# Reshaping a nanobody against a Bacteriovoracales PBP domain-containing protein

The target, a PBP domain-containing protein from Bacteriovoracales: MAIRYIITLFILLSLGAQAQTSYLVMSSTESSIDESIDLSDLRDIYLGNRIFWRNGDRIFPAHTTAKSNNITLFLKKVLYMSPRKYNKYWRRRLFSGKGHPPKELENDKNIIDYVKKTEGAIGLISQVPSTMDAGLFYFAPDNDGYGLKQIK

The starting nanobody, numbered sequentially: DVQLVESGGGLVQAGGSLRVSCAASGRSISDYSMGWFRQAPGKEREFVAAILRSGRYTYYADSVKGRFTISRDSAKNTVYLQMNSLKPEDTAVYYCAATEIAAPAYLLRAEEYNYWGQGTQVTVSS

Predicted complex (target, then binder):
Amino acid sequence: MAIRYIITLFILLSLGAQAQTSYLVMSSTESSIDESIDLSDLRDIYLGNRIFWRNGDRIFPAHTTAKSNNITLFLKKVLYMSPRKYNKYWRRRLFSGKGHPPKELENDKNIIDYVKKTEGAIGLISQVPSTMDAGLFYFAPDNDGYGLKQIK
Amino acid sequence: DVQLVESGGGLVQAGGSLRVSCAASGRSISDYSMGWFRQAPGKEREFVAAILRSGRYTYYADSVKGRFTISRDSAKNTVYLQMNSLKPEDTAVYYCAATEIAAPAYLLRAEEYNYWGQGTQVTVSS
């Protein structure tokens, strides 16, 4: 068992020092706690290709508006999309009845509140709160670029 | 806002069974995660059982697991706690509570519940 902690300043050393890391926050169900989520899972979730957790609960993804720096980096690094391409992708799927985009909220606080009140929710935030709530689980990208590491 | 009224408490012999009810009015119980807490004289209020807002998951304190069952009836807007194999240490005032929170770990914490009933006394004699 190797748990990697990604909250290190060494991830931000080069020209990427201005880049911000997206953190994942989710509430748990019993099955969700045991589920290991990697970057391909996130891709499938945020592109609407995966809509159920293993326990059968519906997934409700959320992020801030596409104008925020952390969501733009997530779109580029995890979804391989510019904000414009991402919006076009979802307009096409919505128009053809193939799904609804992730919920857009204004800030990290709204994402966290949504996750607290919505079974099966998963959210992208720009900063882990200094006082992390014991009832939520927070994940950061690992240094290997293959997955996510729980930091709470 | 939701109002909660417990009923069905009483005196019961050890080993017996009792069902307490929590009738809700004002709002549907389907809008809330529901919890049962209890408080014995001189002790702090403690978590007993909870049912998530969707109704799909239930949680129990270790001391009651296997003996107590929380359930709800949305048509009657009522939450139940079926208590079997009662012990003298189950003697307490039982409180019903409601919260909009759906994250499971929060349901163990009394401070996360916004709406409370007045309680119903359960007494288990030896």

All structures and outcomes here are computed predictions, not measurements.

## P104->A and R109->Q

In the binder's CDR3, P104 grazes target S28 and T29, while R109 brushes target D133, A134 and G135. Is swapping both an upgrade over the starting design?

No, it's a large predicted downgrade. The mutant has no reliable placement on the target. Such light contacts explain little, though proline may help hold the loop's shape.

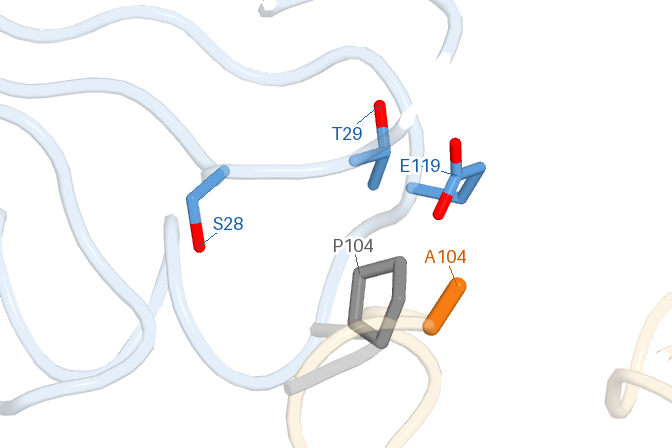
P104->A near target S28, T29 and E119, with the old side chain gray, the new one orange and target residues blue. Only one of the repeated predictions is pictured each time, with dashes for its possible hydrogen bonds; some don't hold up in repeat predictions, and the text doesn't count them.

## I101->G and P104->A

Still in CDR3, binder I101 skims target K116, and P104 skims target S28 and T29. Would these swaps tighten or loosen the grip?

Loosen it greatly, the prediction says, and no clear pose emerges. Adding glycine while removing proline may make the loop too flexible.

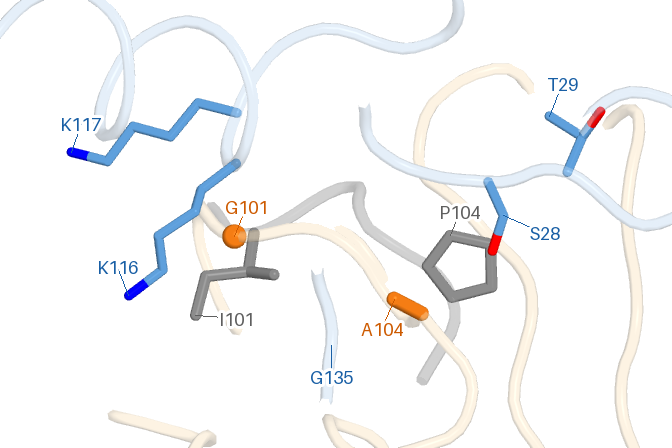
I101->G and P104->A on the earlier pose, near target S28, T29 and K116.

## Y59->G and A103->K

Binder Y59, in CDR2, has no lasting target contact. A103, in CDR3, hydrogen-bonds backbone to backbone with target K116. Does this pair of swaps affect binding?

It seems to: predicted binding weakens sharply, and the pose is uncertain. Lysine could be crowded or repelled near target K116, or losing tyrosine could undermine CDR2.

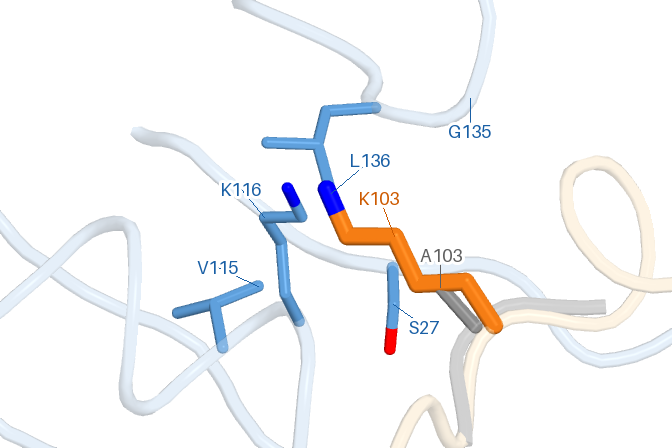
A103->K on the earlier pose, near target V115 and K116.

## L52->I and Y59->G

Binder L52, in CDR2, rests against target E119, while Y59 makes no steady contact. Is this mutant an upgrade?

No, it's a steep predicted downgrade, with no dependable pose. Both mutants carrying Y59->G fare badly, hinting that tyrosine supports the nanobody's own structure, though it is never swapped alone.

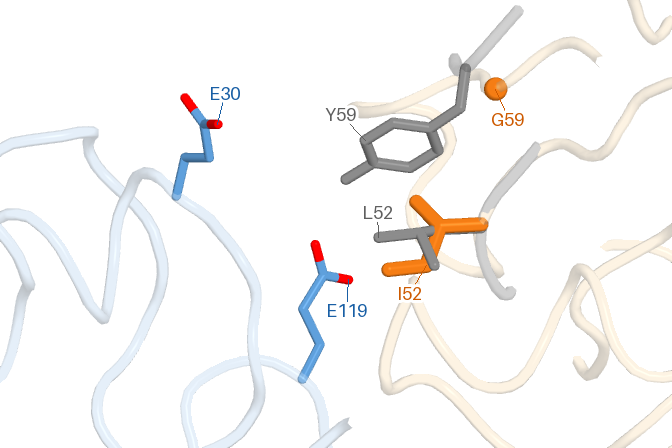
L52->I and Y59->G, with target E30 and E119.

## L52->K and A103->Q

Binder L52 leans on target E119, and A103 bonds to the backbone of target K116. Would longer, polar side chains tighten or loosen the grip?

They are predicted to loosen it greatly, leaving the placement unresolved. Lysine might seem to suit a glutamate, but position 52 may need nonpolar packing, or position 103 may lack room.

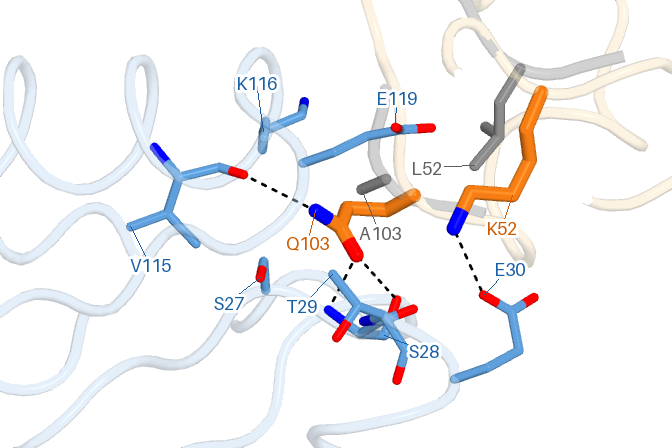
L52->K and A103->Q near target E30, K116 and E119.

## S54->D and P104->H

Binder S54, in CDR2, hydrogen-bonds to target E119 through both backbone and side chain. P104 lightly touches target S28 and T29. Do these swaps affect binding?

They seem to: modelled binding is far weaker, without a trustworthy pose. Aspartate could repel target E119, and losing proline could again unsettle CDR3.

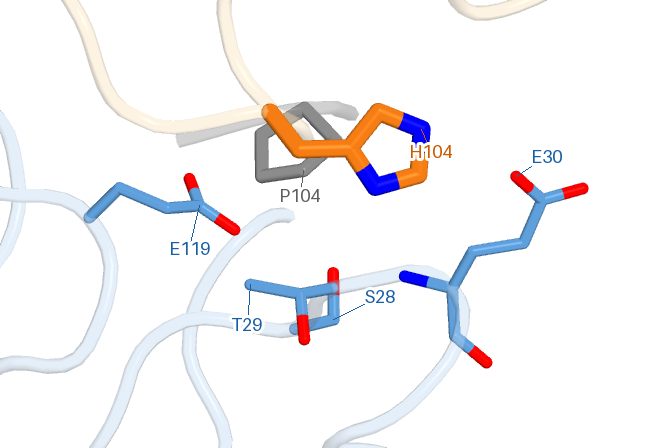
P104->H near target S28, T29 and E30.

## R56->G and I101->R

Binder R56, in CDR2, forms a salt bridge with target D57, and I101 just reaches target K116. Is this pair an upgrade?

No, it's a major predicted downgrade, and the docking is unclear. Glycine cannot keep the salt bridge, while arginine would bring positive charge near a target lysine. Either could be responsible.

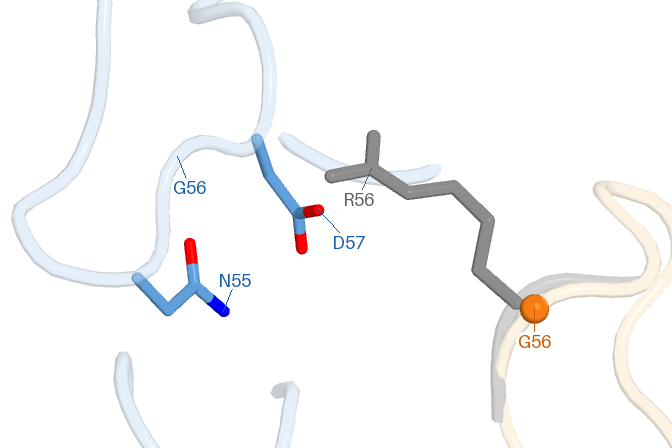
R56->G on the earlier pose, beside target N55, G56 and D57.

## L52->E and Y106->N

Binder L52 sits against target E119. Y106, in CDR3, lies against target K116, D133, G135 and L136, and hydrogen-bonds to D133. Would these swaps tighten or loosen the grip?

The predicted grip is far looser, with no convincing pose. Glutamate beside target E119 is a plausible culprit, but this mutant cannot separate the two swaps.

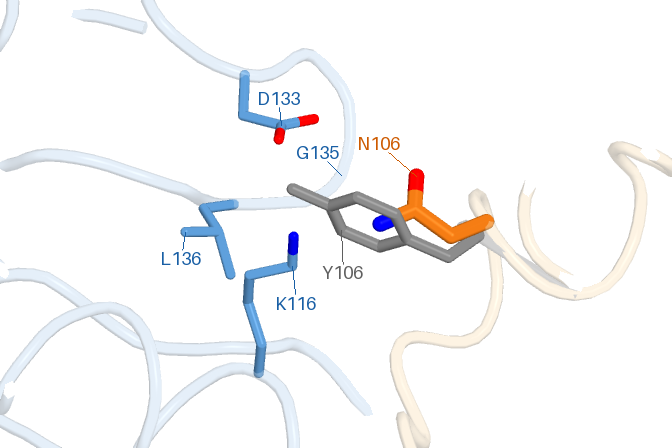
Y106->N on the earlier pose, near target K116, D133, G135 and L136.

## A102->D and A103->Y

Both CDR3 alanines hydrogen-bond backbone to backbone with target K116, and A102 also presses on target K117. Does replacing them affect binding?

It seems to: predicted binding drops steeply, and the binder finds no definite position. Backbone bonds need a close approach, which larger side chains probably obstruct.

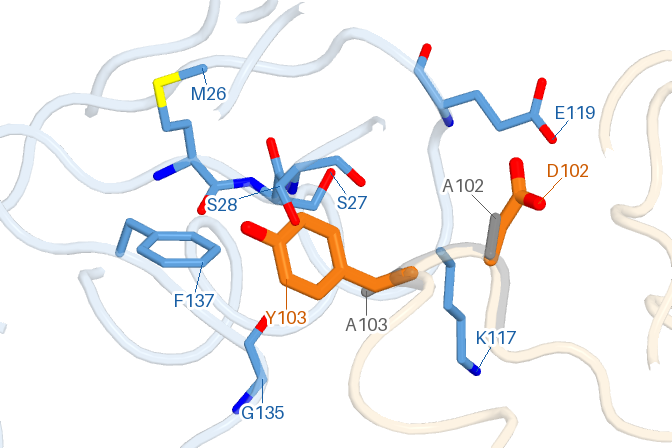
A102->D and A103->Y on the earlier pose, near target S27, K117 and F137.

## R109->Y

Binder R109 only brushes the target loop at D133, A134 and G135. Is tyrosine an upgrade?

No, it's a predicted downgrade, though milder than the earlier ones, and the pose is uncertain. The contacts don't explain it, but arginine's charge may complement target D133. The starting design remains the best design so far.

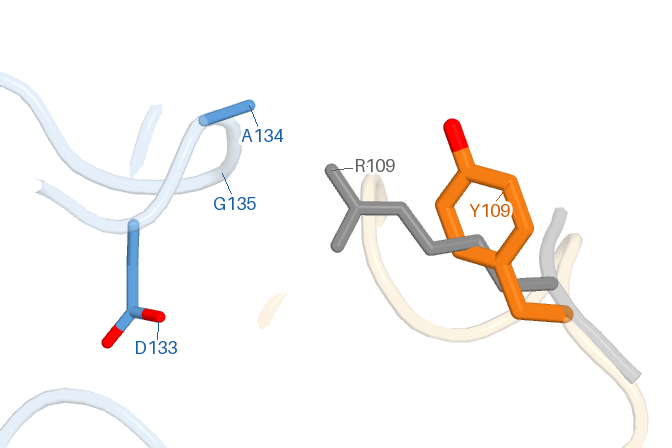
R109->Y beside target D133, A134 and G135.

## L52->I and N114->D

Binder L52 rests on target E119, while N114, in CDR3, has no lasting target contact. Would these swaps tighten or loosen the grip?

Tighten it, according to the prediction, and both carry forward. I52 still rests on target E119, and D114 makes no steady contact, so the contacts don't explain the gain. Isoleucine is evidently tolerated, which points to Y59->G as the trouble in their earlier pairing.

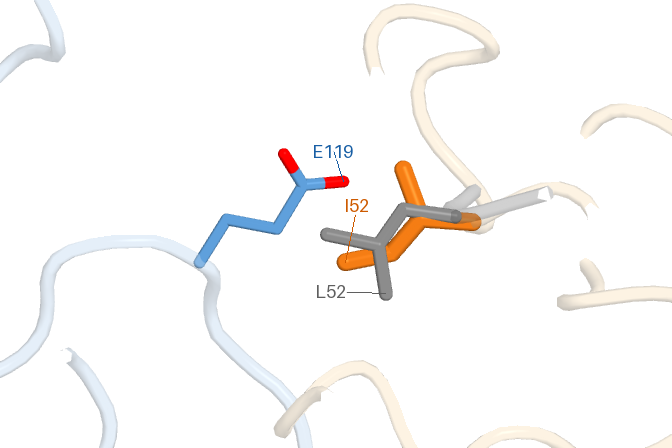
L52->I beside target E119.

## R56->K and Y106->N

Binder R56 pairs with target D57. Y106 covers target K116, D133, G135 and L136, with a hydrogen bond to D133. Do these swaps affect binding, compared with the best design so far?

They seem to: predicted binding improves, and both are kept. K56 preserves the salt bridge, while N106 keeps the bond to target D133 and packs only on G135. Binder E112 gains a salt bridge with target K116, though it also nears the like-charged D133.

The smaller asparagine may make room for that bridge, but neither swap can be credited alone. Its acceptance here casts suspicion on L52->E in their earlier pairing.

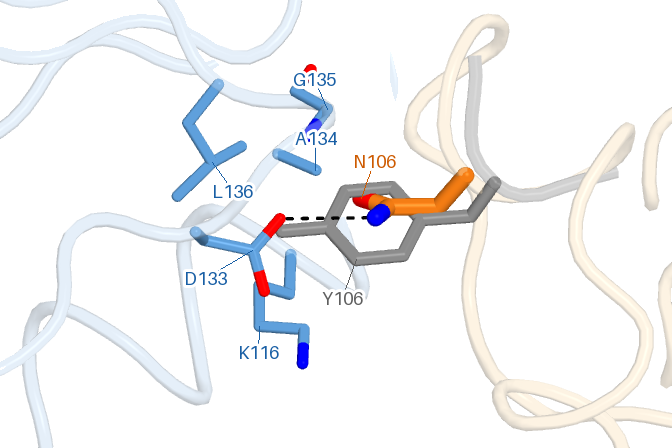
Y106->N near target K116, D133 and G135.

## I101->Y and N106->R

Binder I101 now packs against target K116, while N106 bonds to target D133 and touches G135. Is this mutant an upgrade over the best design so far?

No, it's a large predicted downgrade, with no reliable pose. Arginine could pair with target D133 but might also repel K116, and tyrosine may fit position 101 poorly.

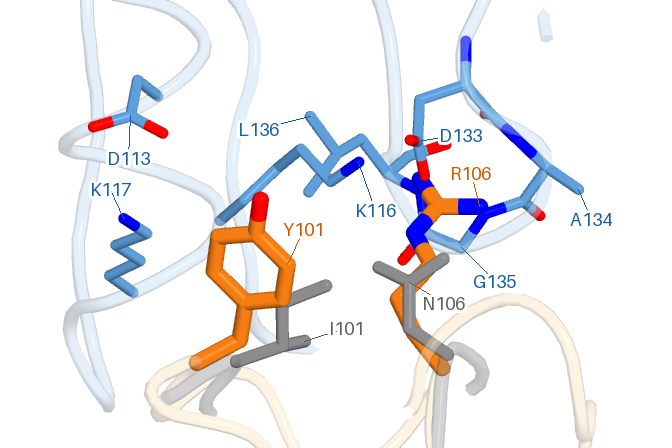
I101->Y and N106->R on the earlier pose, near target K116, K117 and D133.

## A105->L

Binder A105, in CDR3, sits against target G135. Would leucine tighten or loosen the grip?

It is predicted to tighten it, and the swap joins the best design so far. L105 keeps the contact with target G135 and reaches F137, while binder N106 loses its packing on G135. The gain likely comes from leucine's nonpolar side chain meeting the aromatic ring.

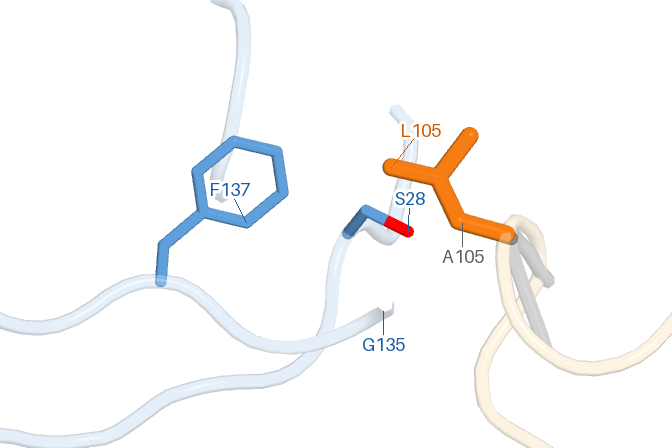
A105->L near target S28, G135 and F137.

## A102->Y

Binder A102 bonds to the backbone of target K116 and nestles against K117. Does tyrosine here affect binding?

It seems to: predicted binding weakens greatly, and the pose becomes uncertain. As with the earlier aspartate, anything larger than alanine may hold the two backbones apart.

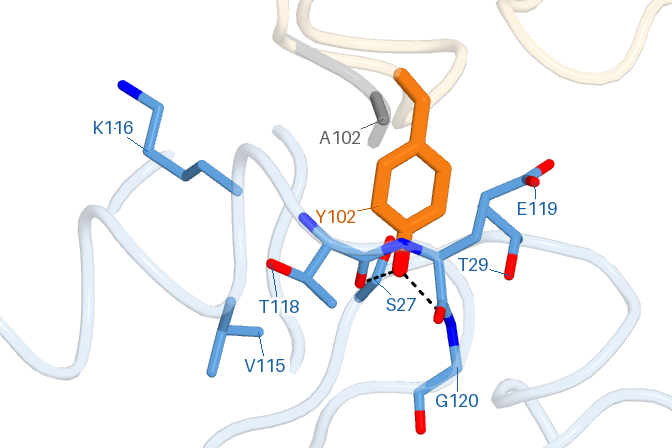
A102->Y near target K116, T118 and E119.

## What this target wants

The best design overall carries L52->I, R56->K, A105->L, Y106->N and N114->D. It is predicted to bind far better than the start, with a confidently modelled interface.

Its sequence: DVQLVESGGGLVQAGGSLRVSCAASGRSISDYSMGWFRQAPGKEREFVAAIIRSGKYTYYADSVKGRFTISRDSAKNTVYLQMNSLKPEDTAVYYCAATEIAAPLNLLRAEEYDYWGQGTQVTVSS

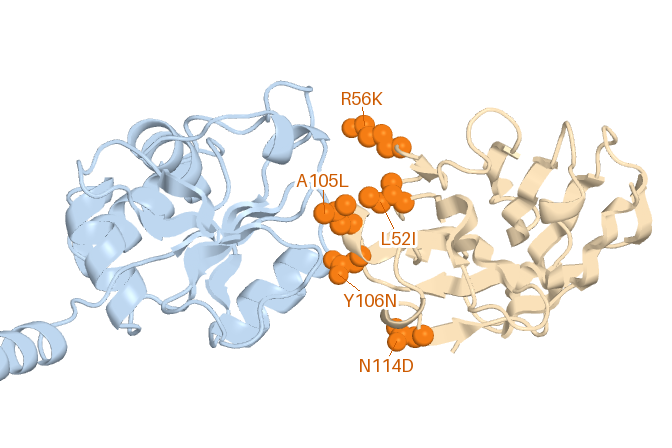
The final complex, with the target pale blue, the binder pale orange and changed side chains as orange spheres.

In CDR3, the predictions favor small alanines at 102 and 103, whose backbones bond to target K116. Around them, binder I101 packs on target K116, and E100 and E112 form salt bridges with target K117 and K116, respectively. Position 105 benefits from leucine reaching target F137, and 106 accepts tyrosine or asparagine as a hydrogen-bond partner for target D133.

In CDR2, they favor leucine or isoleucine at 52 and serine at 54, both against target E119, plus a positive side chain at 56 for target D57. Binder R53 and Y57, never swapped, add hydrogen bonds to the target's K117 backbone and D57, respectively.

The predictions argue against bulk at binder position 102 and tyrosine at 109. More tentatively, since these swaps came only in pairs, they disfavor bulk at 103, charge at 52, aspartate at 54, arginine at 106, and replacing binder Y59, I101 or P104.